# Designing a minibinder against phosphoenolpyruvate–glycerone phosphotransferase

The target, phosphoenolpyruvate–glycerone phosphotransferase or a domain of it: MVGIVVVSHSQKLAEGVVELASLMAPETPMKAAGGMDDGGFGTSFEKITEAIDEVYSDDGVAIFMDLGSAVMTTEMVLESMEDRKVKMVDCPVTEGAIAAAVVAAGGASLEEVVQVAQASKEQAKF

The starting minibinder: SSPEERRRAFARAASELLRRALRGEVDDLDAEIERVLELVDDTEPGRIQRSAFLFAASILRRVRNQ

Co-folded model of the target and the binder:
């Protein structure tokens, strides 16, 4: 099953996204990777790496972010994992991660998960 | 069955439908969506599940039409 990692400058925000997604996708492997190691605001290379490792399988991992300032740290993590199926998805973090988790729970491939999550960027609430 | 069991049943049916739809294996997506919606309960978690399912389904309608 495709794993989901939510990266945020805030651990609380990342945990909240995972909490909502779990209502529809309780079996989808998901991990929040927000904040610094000491609990402050920021992003952590080590927390992102550990989160990916925790949810990883041969089906791969989709990564979501709250702000684009997390992109550089996440790219550095992915460079350390060139042999793994890991994709960053450019979309609204909440909507994209929820849609991804739902289709992942149904057995969608990483490519299908990424396609659905990316499309959330253009999907109106009303 | 318990509320938690009903919510899990809805989540599984919803996720399976959306996977099949992504792969072009669903003839009448709108009819299947309505059938799956009959499983959702009227609790607060159930309303959140309904919103998440309808959002994902709306994406799939757009992707299929392209």
């Amino acid at each position: 099953m495709v794993g989901i990692v939510v990266v945020s400058h805030s651990q609380k925000l990342a945990e909240g996204v995972v909490e909502l997604a779990s209502l529809m996708a309780p079996e989808t492997p998901m991990k929040a990777a927000g904040g610094m190691d000491d609990g402050g605001f920021g992003t952590s290379f080590e927390k992102i790496t550990e989160a990916i490792d925790e949810v990883y399988s041969d089906d791969g991992v989709a990564i979501f972010m709250d702000l684009g300032s997390a992109v550089m740290t996440t790219e550095m993590v992915l460079e350390s994992m060139e042999d793994r199926k890991v994709k960053m998805v450019d979309c609204p973090v909440t909507e994209g991660a929820i849609a991804a988790a739902v289709v992942a729970a149904g057995g969608a491939s990483l490519e299908e998960v990424v396609q659905v999550a990316q499309a959330s960027k253009e999907q109106a609430k009303f | 069955s318990s509320p938690e069991e009903r919510r899990r049943a809805f989540a599984r049916a919803a996720s399976e439908l959306l996977r099949r739809a992504l792969r072009g294996e669903v003839d009448d997506l709108d009819a299947e969506i309505e059938r799956v919606l009959e499983l959702v309960d009227d609790t607060e978690p159930g309303r959140i599940q309904r919103s998440a399912f309808l959002f994902a389904a709306s994406i799939l309608r757009r992707v299929r039409n392209q």

All structures and verdicts on binding here are computed, and none has been checked by experiment.

## Helix 1 and the start of helix 3

The first variant changes the binder's alanine 14 to tyrosine and arginine 23 to histidine. Ala14 grazes the target's Met24, while Arg23 hydrogen-bonds to the backbone of target Gly107 and forms a salt bridge with Glu112. Predicted affinity falls, so the starting design remains the incumbent. Tyr14 reaches the target's Val102 and Met24 backbone, and His23 keeps only a hydrogen bond to Glu112. Binder residues 10 and 11 lose Met24, perhaps displaced by the ring.

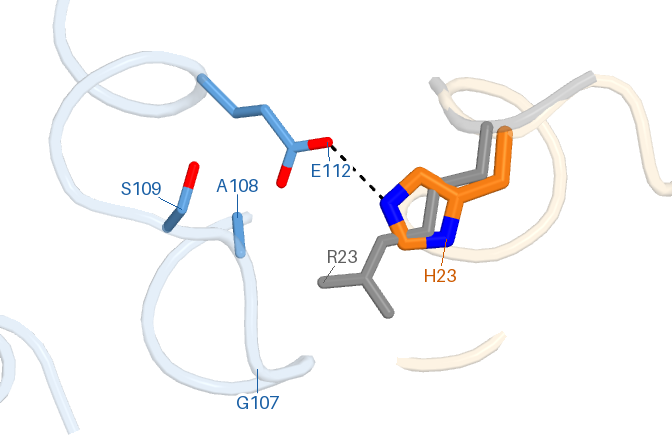
Arginine 23 to histidine near target Gly107 and Glu112, with the old side chain gray, the new one orange and target residues blue. Each close-up shows one of several predicted models, with close polar atoms joined by dashes; a bond that most other predictions lack is treated as absent in the text.

Next, alanine 14 to valine accompanies serine 15 to aspartate. Ser15 lies against target Ala105 and hydrogen-bonds to the Val102 backbone. The calculation strongly disfavors the pair and finds no reliable binding arrangement. A carboxylate may sit poorly beside a backbone carbonyl, though valine could also be responsible.

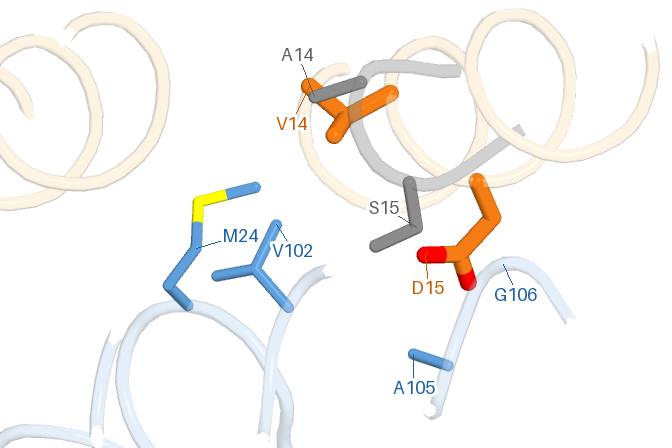
Serine 15 to aspartate and alanine 14 to valine, with target Met24, Val102 and Ala105.

In helix 3, proline 45 to glutamate replaces a residue that just brushes target Leu23. Predicted affinity hardly moves, and the incumbent stays. Glutamate makes fuller contact with Leu23, but this position appears to matter little.

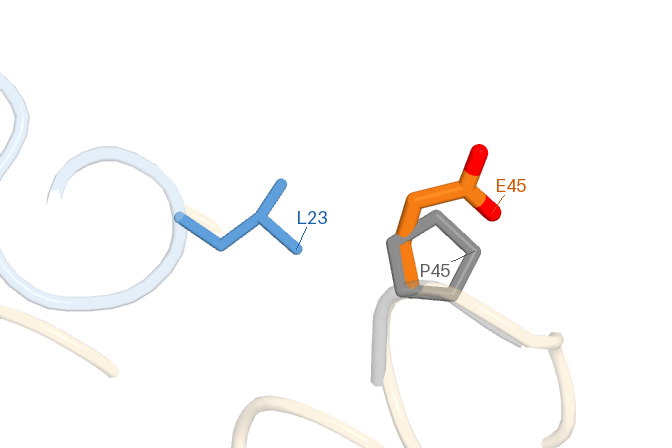
Proline 45 to glutamate beside target Leu23.

Arginine 19 to alanine shortens a side chain that rests on target Gly106 and Gly107 and hydrogen-bonds to the Gly106 backbone. This is predicted to improve binding and becomes the incumbent. Ala19 still touches Gly106, and although the binder's Arg23 loses its polar contacts, Ser15, Ala56 and Leu60 gain packing against target Val102, Ala99 and Val116, respectively. The smaller residue may let both helices settle onto the nonpolar surface.

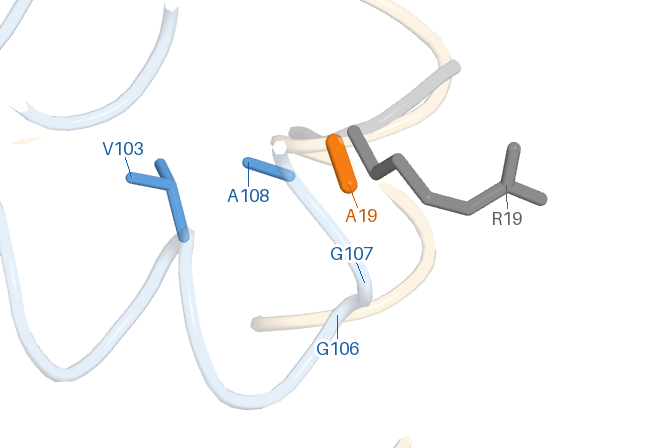
Arginine 19 to alanine beside target Gly106 and Gly107.

## The central faces of both helices

Arginine 12 to glutamine is paired with isoleucine 59 to phenylalanine. Arg12 forms a salt bridge with target Glu27, and Ile59 nestles among target Val116, Ser120 and Gln123. Predicted affinity falls sharply, and the model cannot place the binder with confidence. The lost charge, an oversized ring, or both could explain it.

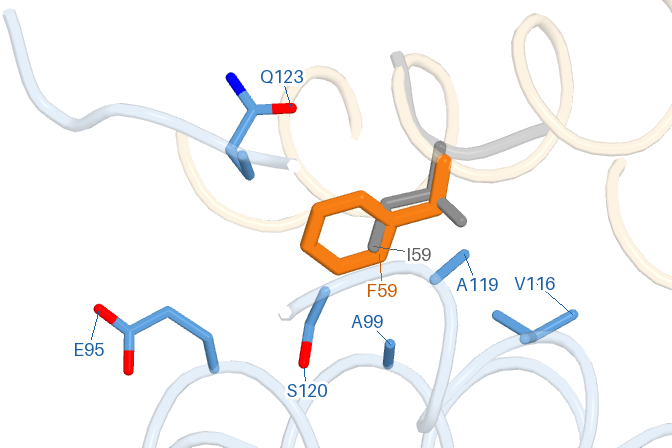
Isoleucine 59 to phenylalanine among target Val116, Ser120 and Gln123.

Another variant combines alanine 14 to glycine, beside target Met24, with isoleucine 59 to valine at that same Val116 site. The calculation favors it, and both substitutions enter the incumbent. Gly14 still only skims Met24, while Val59 keeps isoleucine's partners and adds Ala119. The binder's Ala52 and Phe53 now reach Met24, and Ala11 reaches Pro26. The trimming plausibly allows a closer fit, but the two effects cannot be separated.

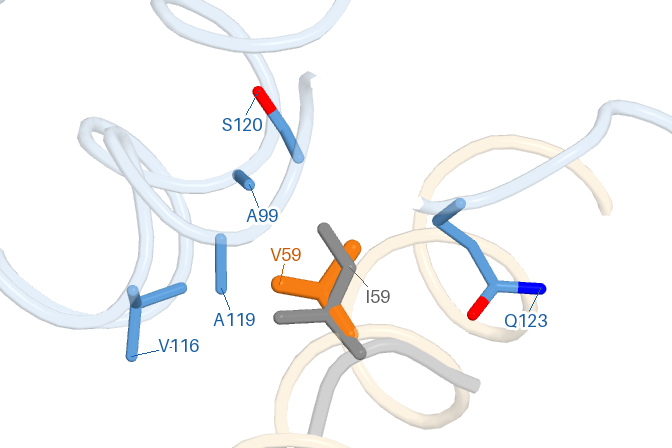
Isoleucine 59 to valine with target Val116, Ala119, Ser120 and Gln123.

Serine 15 to threonine and glutamine 49 to proline alter two hydrogen-bond donors, which engage the target backbone at Val102 and Leu23, respectively. The pair is predicted to impair binding severely. Both new residues keep their packing partners, yet both hydrogen bonds vanish. Those bonds may be important anchors, and proline may also strain helix 3.

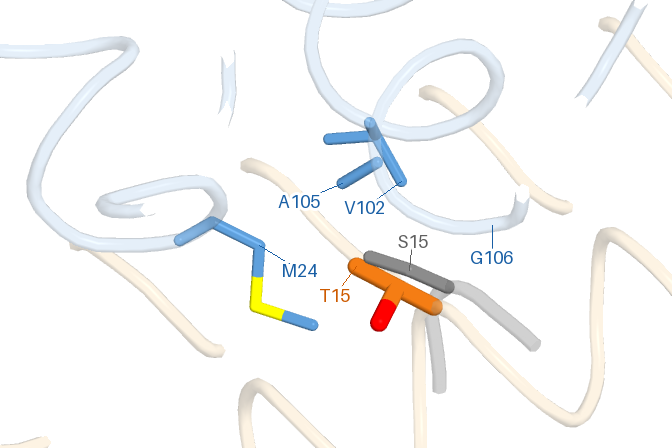
Serine 15 to threonine near target Val102 and Ala105.

Four substitutions now arrive together: proline 45 to glutamate, isoleucine 48 to valine, alanine 52 to isoleucine and leucine 60 to valine. In the incumbent, Ile48 touches target Leu23 and Ala52 touches Met24, while Pro45 and Leu60 have no consistent partner. Predicted affinity rises, and all four are carried forward. Ile52 spans the target's Leu20, Leu23 and Met24, Val48 retains Leu23, and Glu45 and Val60 make only glancing contacts. Better coverage of this hydrophobic patch is a likely explanation, though no variant tests Ile52 alone.

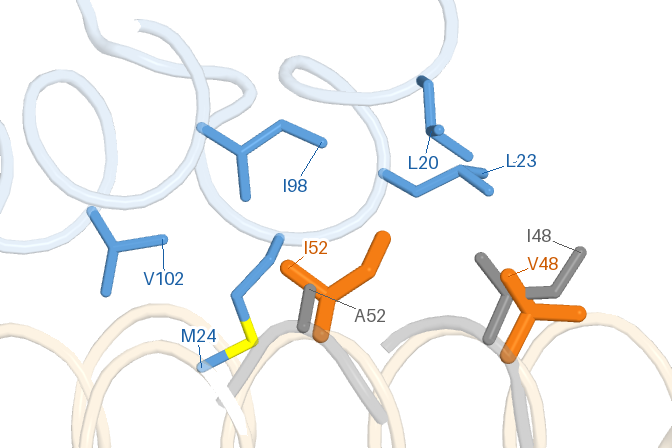
Alanine 52 to isoleucine and isoleucine 48 to valine, with target Leu20, Leu23 and Met24.

Phenylalanine 10 to valine comes with alanine 11 to methionine. Both original residues contact target Met24, and Ala11 also meets Pro26. The result is disfavored by the calculation. The new side chains keep those partners, but binder Arg12 loses its salt bridge, and Gln49 and Ile52 lose packing against Leu23. Moving bulk from one position to the next may shift the whole binder.

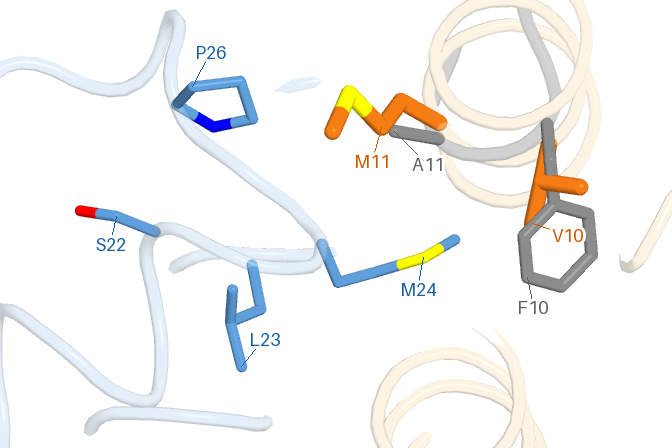
Alanine 11 to methionine and phenylalanine 10 to valine, near target Met24 and Pro26.

## Around the target's Val103 and Val116

Alanine 19 to histidine is joined by leucine 22 to aspartate. Ala19 sits against target Gly106 and Ala108, and Leu22 covers target Val103 and Val116. Predicted affinity drops steeply. His19 gains hydrogen bonds to the Gly106 backbone and Glu112, but Asp22 gives up both valines and lies close to the negative Glu112. Lost hydrophobic contact and charge repulsion probably outweigh the new bonds.

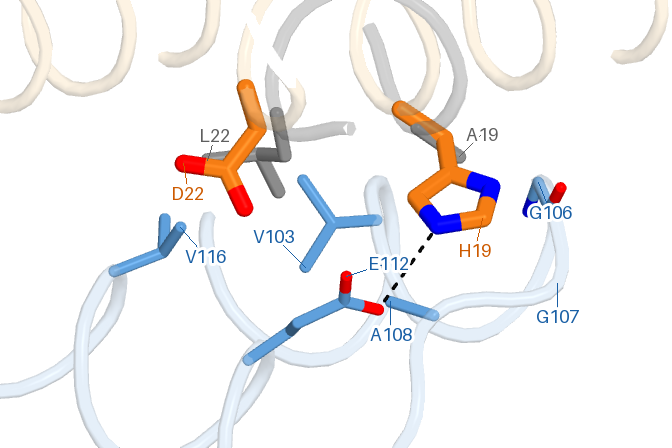
Alanine 19 to histidine and leucine 22 to aspartate, with target Val103, Gly106, Glu112 and Val116.

The next variant makes serine 15 to alanine, leucine 22 to serine, isoleucine 52 to alanine and phenylalanine 55 to serine substitutions. The first three residues hold the target's Val102 backbone, its Val103 and Val116, and its Leu20 patch, respectively, while Phe55 lies against Glu95 and Gln123. Together the changes are predicted to impair binding. Ala15 loses the hydrogen bond, Ser22 scarcely reaches Val116, and Ala52 keeps only Met24. Ser55 hydrogen-bonds to Gln123, apparently too little compensation.

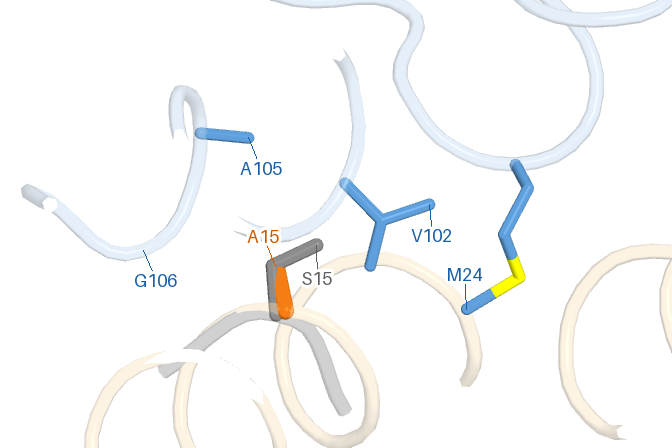
Serine 15 to alanine beside target Val102 and Ala105.

Leucine 22 to tyrosine, alone, places a ring where leucine meets the two target valines. The calculation disfavors it heavily. Tyr22 leaves Val103, retains Val116, touches Glu112 and hydrogen-bonds to Gln115, while binder Val63 loses Gln115 and Val116. With the aspartate and serine variants, this suggests that the site suits a medium-sized aliphatic side chain able to reach Val103.

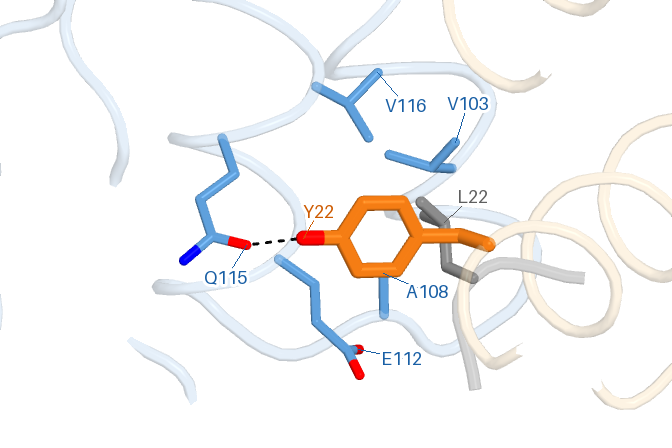
Leucine 22 to tyrosine among target Val103, Glu112, Gln115 and Val116.

## Along helix 3

Glutamine 49 to tryptophan replaces a residue that both touches target Leu23 and hydrogen-bonds to its backbone. Predicted affinity falls. Trp49 makes only faint contact with Met24, and binder Ser15 loses its own backbone bond, although Arg7 picks up one to Leu23. As the proline variant hinted, glutamine seems to help position the binder.

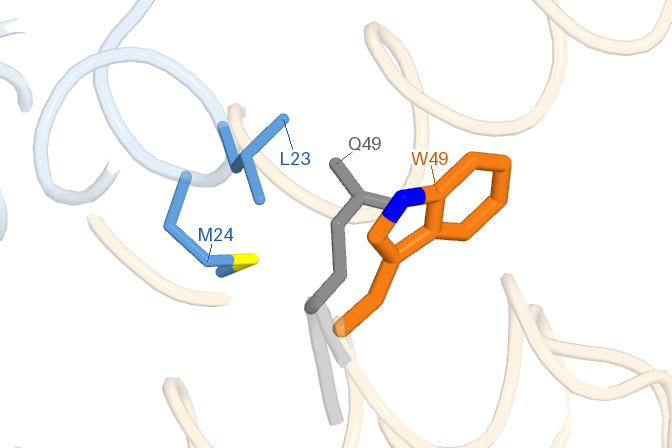
Glutamine 49 to tryptophan beside target Leu23 and Met24.

Phenylalanine 53 to isoleucine and phenylalanine 55 to glutamate remove the rings facing target Met24 and the target's Glu95 and Gln123, respectively. The calculation prefers the incumbent. Ile53 maintains the Met24 contact, whereas Glu55 gives up its packing and brings a negative charge near Glu95. Repulsion is a plausible cause, though isoleucine may contribute.

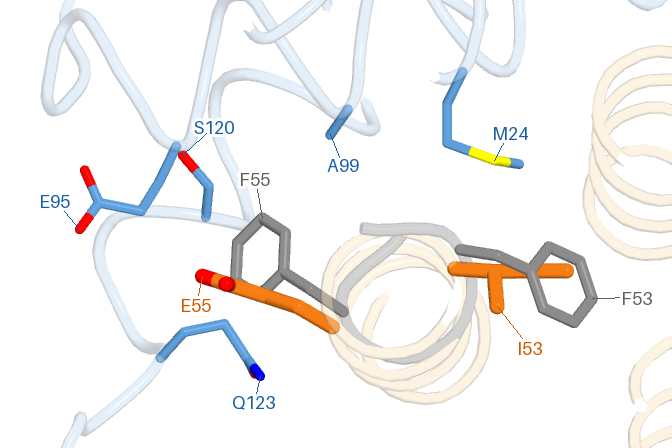
Phenylalanine 55 to glutamate and phenylalanine 53 to isoleucine, with target Met24, Glu95 and Gln123.

Alanine 11 to valine is combined with valine 59 to tyrosine. Ala11 contacts target Met24 and Pro26, and Val59 contacts target Val116, Ala119, Ser120 and Gln123. This variant is predicted to impair binding. Val11 keeps its partners, but Tyr59 leaves Val116 for Glu95 and Ala99, and binder Phe55 and Arg62 lose Gln123. Arg12's salt bridge also disappears, as it did with methionine at 11. Either position may be short of room.

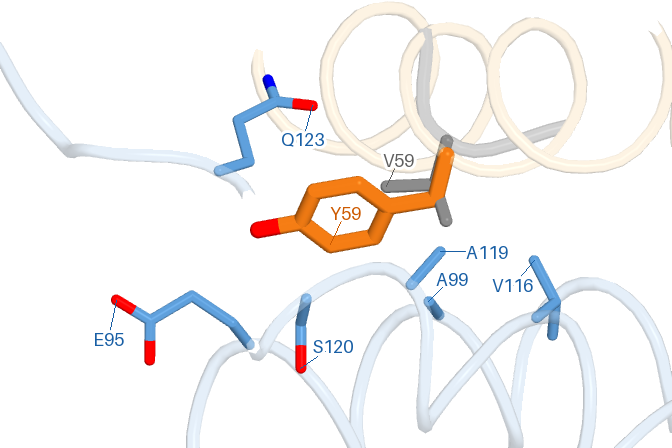
Valine 59 to tyrosine among target Glu95, Ala99, Val116 and Gln123.

Valine 63 to isoleucine extends a side chain resting on target Gln115 and Val116. Predicted affinity is essentially unchanged, so valine stays. Isoleucine adds a contact with Ala119 to no evident benefit, suggesting that this end of the helix accepts either size.

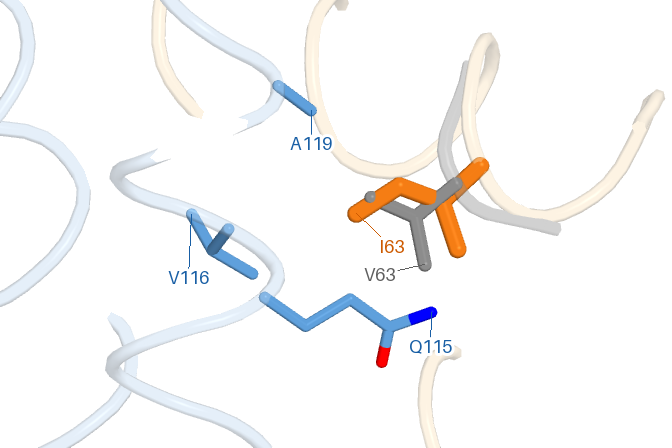
Valine 63 to isoleucine with target Gln115, Val116 and Ala119.

## Beside the target's Val102

Serine 15 to arginine puts a long, charged side chain where serine touches target Val102 and Ala105 and bonds to the Val102 backbone. Predicted affinity falls markedly. Arg15 abandons Val102, hydrogen-bonds to the Met24 backbone and pairs with Glu27, while binder Arg12 loses that partner. The salt bridge merely changes hands. Every variant replacing Ser15 fares worse, consistent with a site that needs a small hydrogen-bond donor.

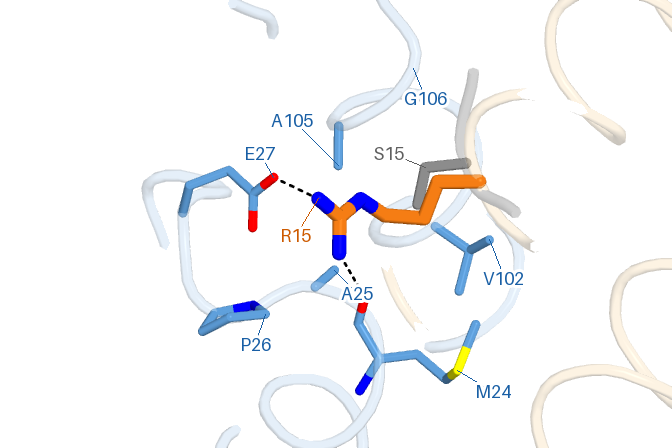
Serine 15 to arginine with target Met24, Glu27, Val102 and Ala105.

## What this target wants from a binder

The best design overall is the incumbent, which carries Gly14, Ala19, Glu45, Val48, Ile52, Val59 and Val60. The calculation favors it far above the start and models its interface with confidence.

Its sequence: SSPEERRRAFARAGSELLARALRGEVDDLDAEIERVLELVDDTEEGRVQRSIFLFAASVVRRVRNQ

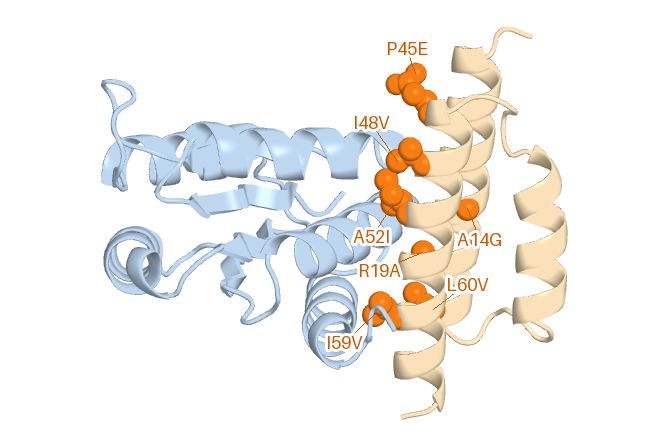
The final complex, with the target pale blue, the binder pale orange and side chains that differ from the start as orange spheres.

The predictions favor a close, mostly hydrophobic fit. The binder's Phe10, Val48, Ile52 and Phe53 cover the target's Leu20, Leu23 and Met24 patch, Leu22 bridges target Val103 and Val116, and Val59 and Val63 continue along the Val116 helix. Phe55 supplies an uncharged face toward target Glu95. Small residues are favored at binder position 19 and, on evidence from combined substitutions only, at 11, 14 and 59.

The favored polar contacts are few: binder Ser15 and Gln49 to the target backbone, and Arg12 and Arg62 to target Glu27 and Glu122, although Arg62 is never varied. The predictions argue against acidic residues at binder positions 15, 22 and 55, large rings at 14, 22, 49 and 59, and new polar contacts that come at the cost of existing packing or backbone hydrogen bonds.